# Editing a minibinder against a bacterial NifQ family protein

The target was a bacterial NifQ family protein.

Target sequence: MPGPVFSELLRSSRFPDDRRTIAFAGAIARALEAKRVPVVRGLSEERFQRLLRTCFPGVHLQNGTAGVPSGIDEFDDLLALLREHAATRDEANDWLAHCIASAAMGEMHLWQDMGLPGRALLSDLFFNYFPTLAAGNTGDMKWKKYLYRELCERAGIRVCRSPRCDDCPDRARCFGPEEAVADAA

Starting binder sequence: NLSKEEAEKIAKEMAKNLKELKKNAKTNMELYLVYVGMAKILQYKEGKISAEEMIEGYKEVLKELAK

A model of the two together, with the target as the first chain:
Amino acid sequence: MPGPVFSELLRSSRFPDDRRTIAFAGAIARALEAKRVPVVRGLSEERFQRLLRTCFPGVHLQNGTAGVPSGIDEFDDLLALLREHAATRDEANDWLAHCIASAAMGEMHLWQDMGLPGRALLSDLFFNYFPTLAAGNTGDMKWKKYLYRELCERAGIRVCRSPRCDDCPDRARCFGPEEAVADAA
Amino acid sequence: NLSKEEAEKIAKEMAKNLKELKKNAKTNMELYLVYVGMAKILQYKEGKISAEEMIEGYKEVLKELAK
């Protein structure tokens, strides 16, 4: 069951028909538990405050500022990839892109680092809000692995060590089970 | 002890009920809890948890939804 910070955020939230709000609550709660600064990497304080006012009225938090290293990880490239595939140009989709890019720098499955209950909601987010990117995941790869593969292809780098996925020694890491819901249809 | 056939039938009934709860969710907490329930079913189908663990997780979800 959800932790107390996450529960408080969700109970304070607006827009029950916008699954992105659940993702924002997850990302914020994970960051607060880890005492990370900034709470959502890449957002200015002003943009973070708009997220709070829009989704979690009455919640008082600071994003904070920290020296954000440039070019040491894939954050900027991944954010650019997500923005290119955004279904809408609204600010909420950009908040979602920041949350996904931040969580992808983590060590666990993407849905875990986003504070989500499982792959099903993460897949709904990708198919609803980044549909052209999601459509490319035809092999149903784990989302983080898929995103990094797309970054390598965007850079012109072939990362597969085998021309056939059935023969690939990394197949289990690419196609291993995640907690996707069978009733996505 | 549940047979595999009984467990699969229960999982199908749970999935059907969770789909209806999803349509009727009025808060983000309710929607989140539906997805928690869906995750339990998938974990069972993938062999990560037992049928009994799936059912207990589902019962916890229903209990929280009743609050």

All structures and changes in binding were predicted computationally, and none was confirmed by measurement.

## 1. Candidate A39S

Binder A39, in helix 2, grazed target P117 and G118. The affinity prediction for A39S showed no departure from the running best, here the starting design. Serine formed a hydrogen bond to the backbone of target P117, apparently with little net benefit, and the edit was not kept.

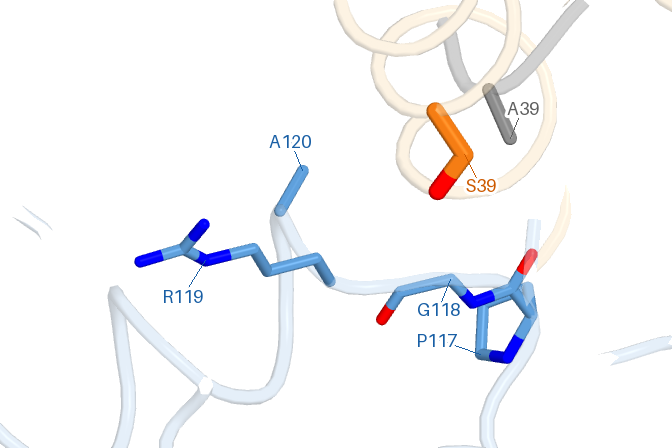
A39S is shown with target P117, G118, R119 and A120, with the old side chain gray, the new one orange and target residues blue. Each close-up shows one of several predicted models, with close polar atoms joined by dashes; some don't hold up in repeat predictions, and the text doesn't count them.

## 2. Candidate N28L, K45W

In binder helix 2, N28 hydrogen-bonded to target S13 and lay against P16 and I22, while binder K45 had no lasting contact. According to the prediction, the variant bound worse than the running best. L28 met target F15, P16, T21 and I22, and binder W45 remained unengaged. Leucine's side chain cannot form hydrogen bonds, which may explain the decline, although neither edit was tested alone.

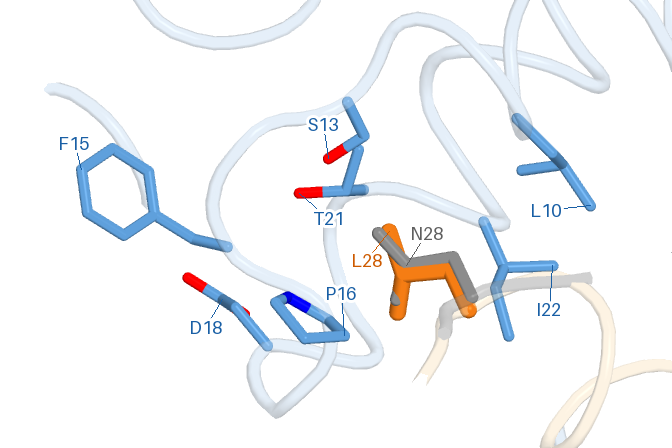
N28L is shown with target S13, F15, P16, T21 and I22.

## 3. Candidate Y32H, K45W, K48N

Binder Y32, in helix 2, sat among target P2, F6, L10, I22 and P117. Neither binder K45 in that helix nor K48 in the following loop engaged the target consistently. Introducing these edits sharply decreased predicted affinity. The variant could not be placed reliably, leaving its contacts unknown. The smaller, more polar histidine probably suited this hydrophobic patch poorly, though the other edits may have contributed.

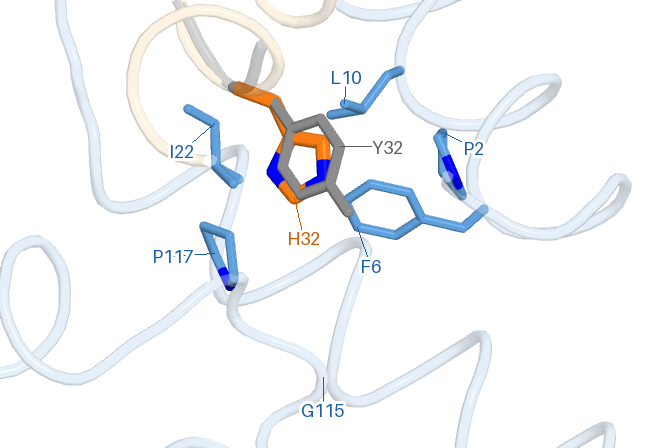
Y32H is overlaid on the earlier design's pose, with target P2, F6, L10, I22 and P117.

## 4. Candidate E64I

Binder E64, in helix 3, rested against target M1. Predicted affinity with E64I was level with the running best, which stayed in place. Isoleucine made no persistent contact, suggesting that this touch on the target's first residue contributed little.

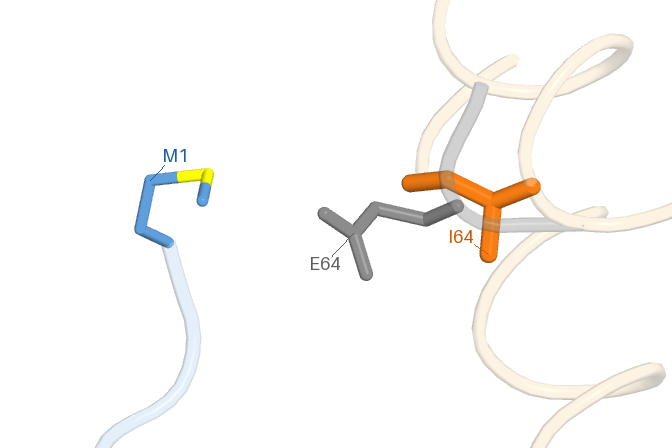
E64I is shown with target M1.

## 5. Candidate L33F, A39S

In binder helix 2, L33 brushed target M1, and A39 brushed target P117 and G118. The variant was predicted to bind better than the running best and replaced it, carrying both edits forward. F33 packed against target P2, while S39 only skimmed target P117 through A120. Because A39S alone had been neutral, the gain probably came from L33F, alone or together with the serine. Aromatic rings often pack favorably against proline.

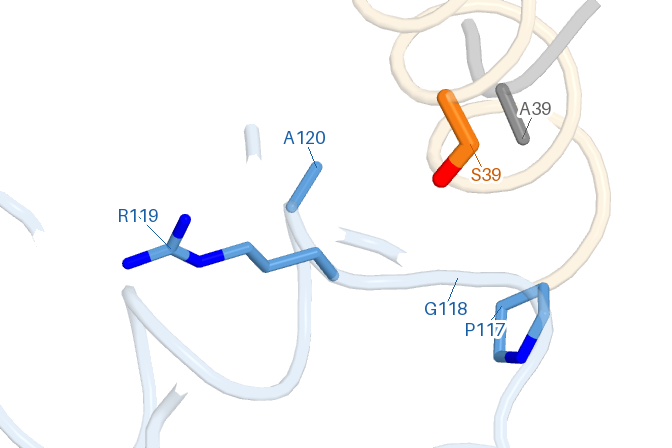
A39S is shown with target P117, G118, R119 and A120.

## 6. Candidate Y35H

Binder Y35, in helix 2, lay against target A120, L121 and D124 and hydrogen-bonded to D124. Introducing Y35H greatly decreased predicted affinity. Histidine contacted target P117, A120 and L121 but lost the hydrogen bond, and the salt bridge from binder K22 to target D124 also disappeared. Tyrosine's longer reach and hydroxyl probably let it cover the nonpolar surface and bond to the carboxylate at once.

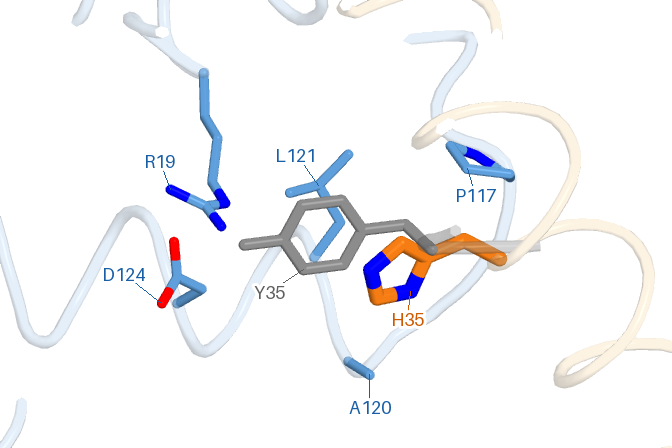
Y35H is shown with target P117, A120, L121 and D124.

## 7. Candidate M29E, L31A, E64K

In binder helix 2, M29 contacted target S7 and L10, and L31 contacted target R19 and I22; E64 in helix 3 met target M1. Computed affinity showed no clear departure from the running best, and the edits were dropped. E29 only grazed target L10 and R11, A31 retained target R19, and K64 retained target M1. Binder Y35 gained target P117, and binder K22 no longer lay near the like-charged target R19. These shifts may have offset the reduced packing.

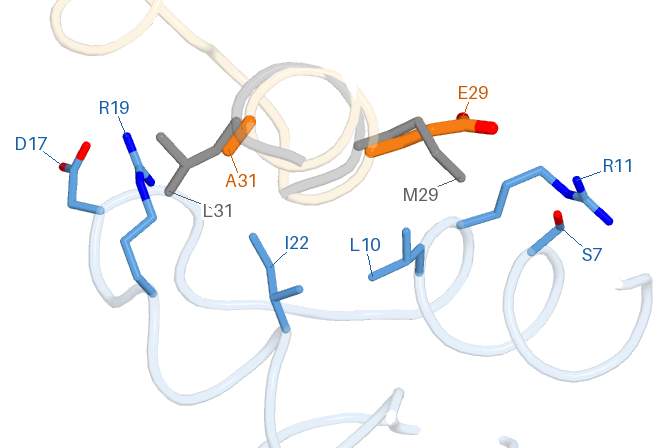
L31A and M29E are shown with target S7, L10, R11, R19 and I22.

## 8. Candidate K22P, E64D

Binder K22, in helix 1, formed a salt bridge with target D124 while lying near target R19; E64 in helix 3 touched target M1. According to the prediction, the variant bound worse than the running best. Neither new residue held a contact, and binder F33 lost target P2. Proline removed the charge pairing and can distort a helix, making it a plausible but unisolated cause.

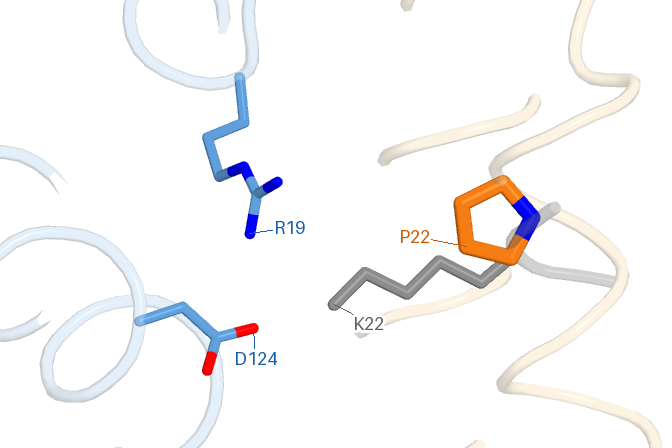
K22P is shown with target R19 and D124.

## 9. Candidate N28Y, E46M, E64A

In binder helix 2, N28 hydrogen-bonded to target S13 and touched T21, and E46 touched target A185; E64 in helix 3 met target M1. Introducing the three edits lowered predicted affinity steeply. No dependable model of the complex emerged, so contacts could not explain the result. A bulky tyrosine may have fitted poorly where a small polar residue had been, and removing the charge at binder position 46 may also have mattered.

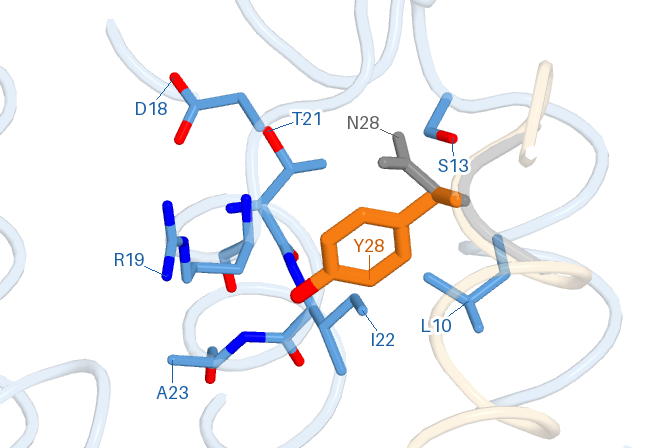
N28Y is overlaid on the earlier design's pose, with target L10, S13, D18, T21 and I22.

## 10. Candidate M38L, E46D

In binder helix 2, M38 lightly touched target A120, and E46 rested on target A185. The affinity prediction roughly matched that of the running best, which was retained. L38 still grazed target A120, and D46 grazed target R119. Both edits preserved side-chain character at lightly engaged positions, which probably explained their tolerance.

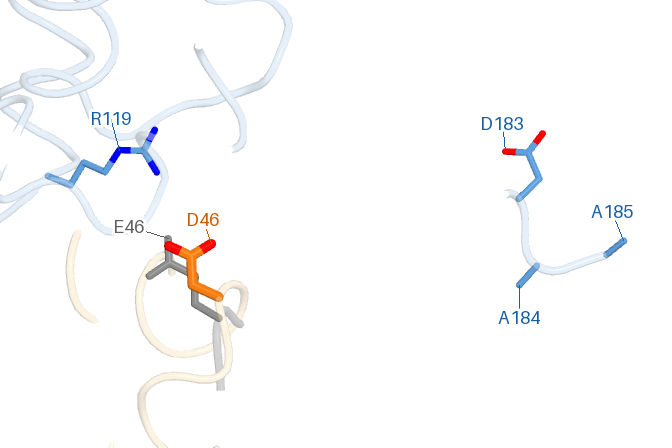
E46D is shown with target R119, D183, A184 and A185.

## 11. Candidate A25G, V36A, L42F

Binder A25, in the loop before helix 2, brushed target D17. Within that helix, V36 contacted target P117 and L42 contacted target A185. The variant was predicted to bind less well than the running best. G25 and F42 held no contacts, and A36 scarcely reached target P117. Binder E60 gained target M1, but binder N28 lost target T21, and binder L31 and Y32 lost target I22. Looser packing was a likely cause, though not attributable to one edit.

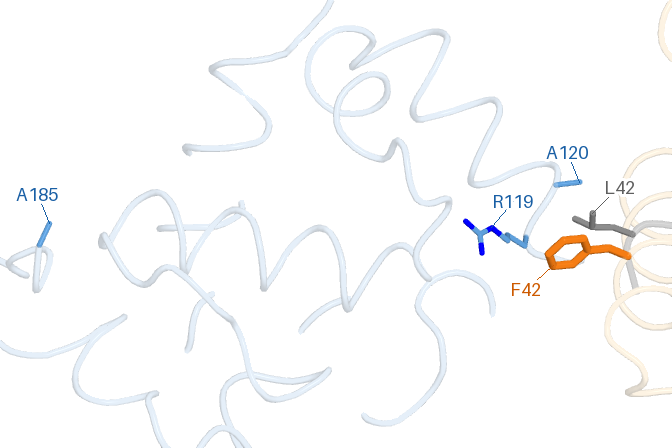
L42F is shown with target R119, A120 and A185.

## 12. Candidate M29L, E64G

Binder M29, in helix 2, lay against target S7 and L10, and E64, in helix 3, against target M1. Introducing the pair greatly reduced modelled affinity. L29 kept only target L10, G64 disengaged, and binder Y35 lost its packing against target D124. Both positions had tolerated other substitutions, so their lost contacts hardly explained so large a decline. Glycine may have destabilized helix 3, or branched leucine may have shifted helix 2.

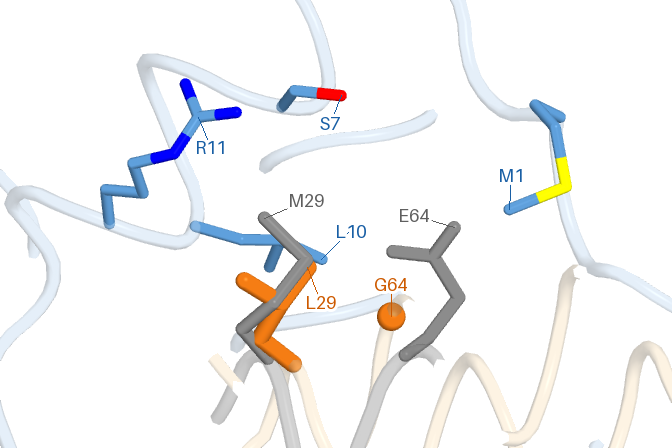
M29L and E64G are shown with target M1, S7, L10 and R11.

## 13. Candidate S39E

Binder S39, in helix 2, made only glancing contact with target P117 through A120. The affinity prediction for S39E was a large improvement, and this candidate became the running best. Glutamate packed against target W111 and G118, hydrogen-bonded to the backbone of R119 and formed a salt bridge with its side chain. Its length and negative charge probably allowed interactions unavailable to alanine or serine. Elsewhere, binder N28 gained target L10 and a backbone hydrogen bond with P16, binder Y35 gained target P117, and binder Y32 lost target L10 and I22.

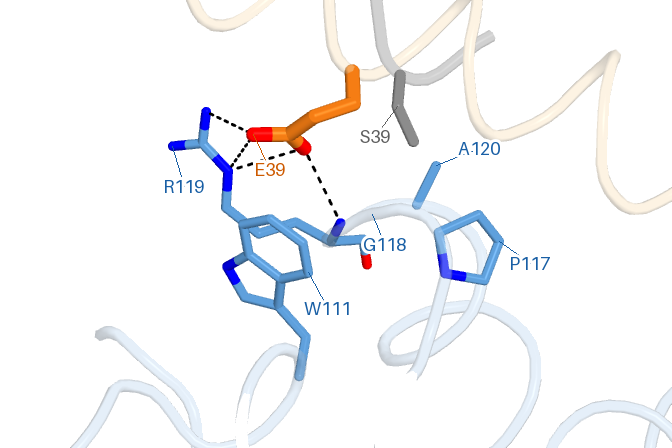
S39E is shown with target W111, G118 and R119.

## 14. Candidate E46L

Binder E46, in helix 2, now also formed a salt bridge with target R119. According to the prediction, E46L bound far worse than the running best. Leucine found no stable contact. Binder N28 lost target L10 and P16, although binder Y32 regained target L10 and I22 and binder E39 bonded to the backbone of target A120. This single edit suggested that a second carboxylate beside target R119 helped hold the binder in position.

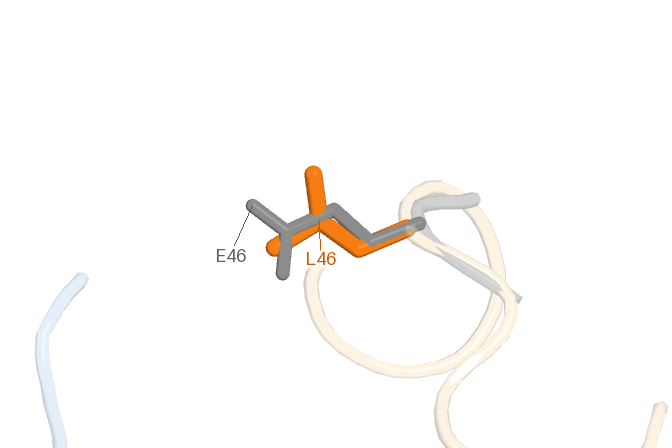
E46L is shown with the old binder overlaid on the new pose and no target residue near enough to draw.

## 15. Candidate N28S, V36M, E46D

All three positions lay in binder helix 2. N28 contacted target L10, P16, T21 and I22, hydrogen-bonding to S13 and, backbone to backbone, to P16. V36 rested on target P117, and E46 paired with target R119. Introducing these edits increased predicted affinity, and all three entered the running best.

S28 packed against target L10 and D18, with side-chain and backbone hydrogen bonds to D18. M36 reached target M1, and D46 preserved the salt bridge. Binder L31 gained target D18, and binder Y32 regained target I22. A small hydroxyl side chain plausibly suited the target's aspartate, but the edits' contributions were not separated.

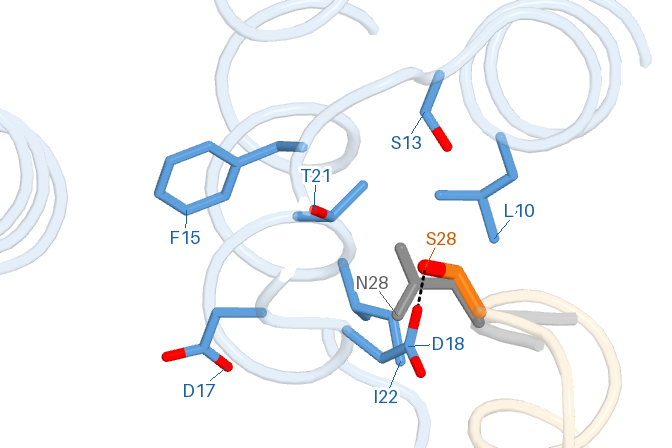
N28S is shown with target L10, S13, D18, T21 and I22.

## 16. Candidate M29K, Y35Q

In binder helix 2, M29 touched target S7 and L10, while Y35 contacted target R19, P117, A120, L121 and D124, hydrogen-bonding to the last. Computed affinity showed a steep decline from the running best. The variant's placement was too uncertain to assign contacts. Loss of the tyrosine was a likely cause, consistent with Y35H, although lysine near target L10 and R11 may also have been unfavorable.

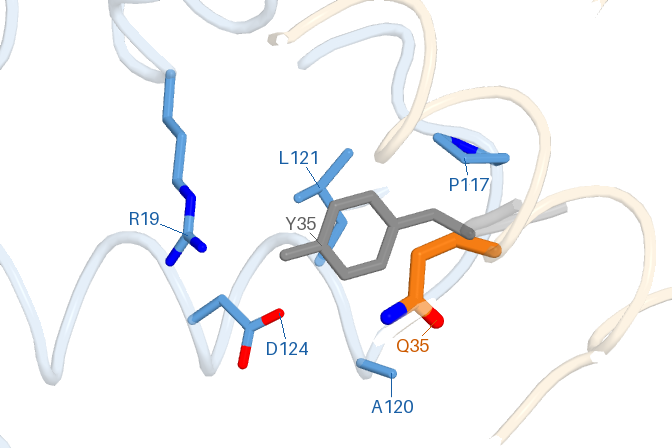
Y35Q is shown with target R19, P117, A120, L121 and D124.

## 17. Candidate T27Q, L31Y

Binder T27, in the loop before helix 2, grazed target D18, and L31, within the helix, contacted target D18, R19 and I22. The variant was predicted to bind worse than the running best. Q27 brushed target P16, and Y31 lay against target D17 and R19. Binder S28 lost a hydrogen bond to target D18 while gaining packing and hydrogen bonds at target P16. Either larger side chain may have pushed this end of the helix into a less favorable position.

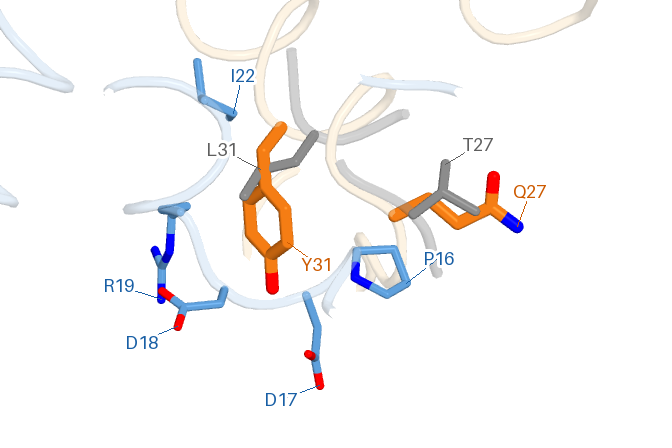
L31Y and T27Q are shown with target P16, D17, D18, R19 and I22.

## Final design and target preferences

Candidate 15 was the best design overall. It differed from the start by N28S, L33F, V36M, A39E and E46D and was predicted to bind far better, with a confidently modelled interface.

Final binder sequence: NLSKEEAEKIAKEMAKNLKELKKNAKTSMELYFVYMGMEKILQYKDGKISAEEMIEGYKEVLKELAK

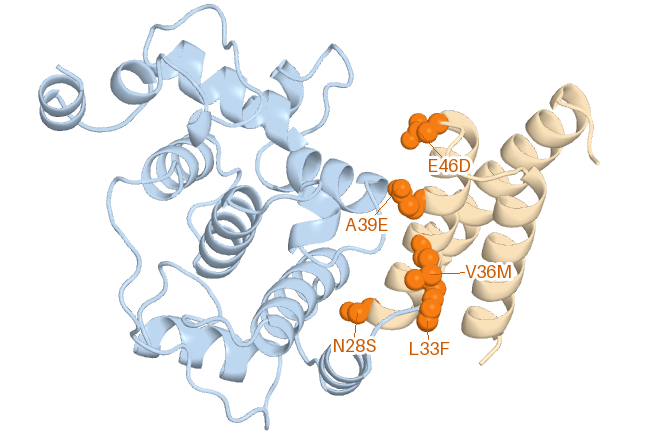
The final complex is shown with the target pale blue, the binder pale orange and the side chains that differ from the start as orange spheres.

The predictions favored an interface carried mainly by binder helix 2. Target R119 was best met by two acidic binder residues, glutamate at 39 and aspartate or glutamate at 46. The middle of the helix favored aromatic rings: Y32 on the hydrophobic patch around target F6, L10 and I22, F33 against target P2, and Y35 across target A120 and L121 with a hydrogen bond to D124. Binder K22 added a salt bridge to the same aspartate. Binder position 28 appeared to prefer a small hydrogen-bonding side chain, though that evidence came only from combined edits.

The predictions most clearly disfavored histidine in place of binder Y35 and leucine in place of the acid at 46. Combined edits also argued, less directly, against histidine at binder position 32, bulky residues at 28 or 31, and proline or glycine within helices. Binder positions 29, 31, 38 and 64 accepted some substitutions, but without predicted gain.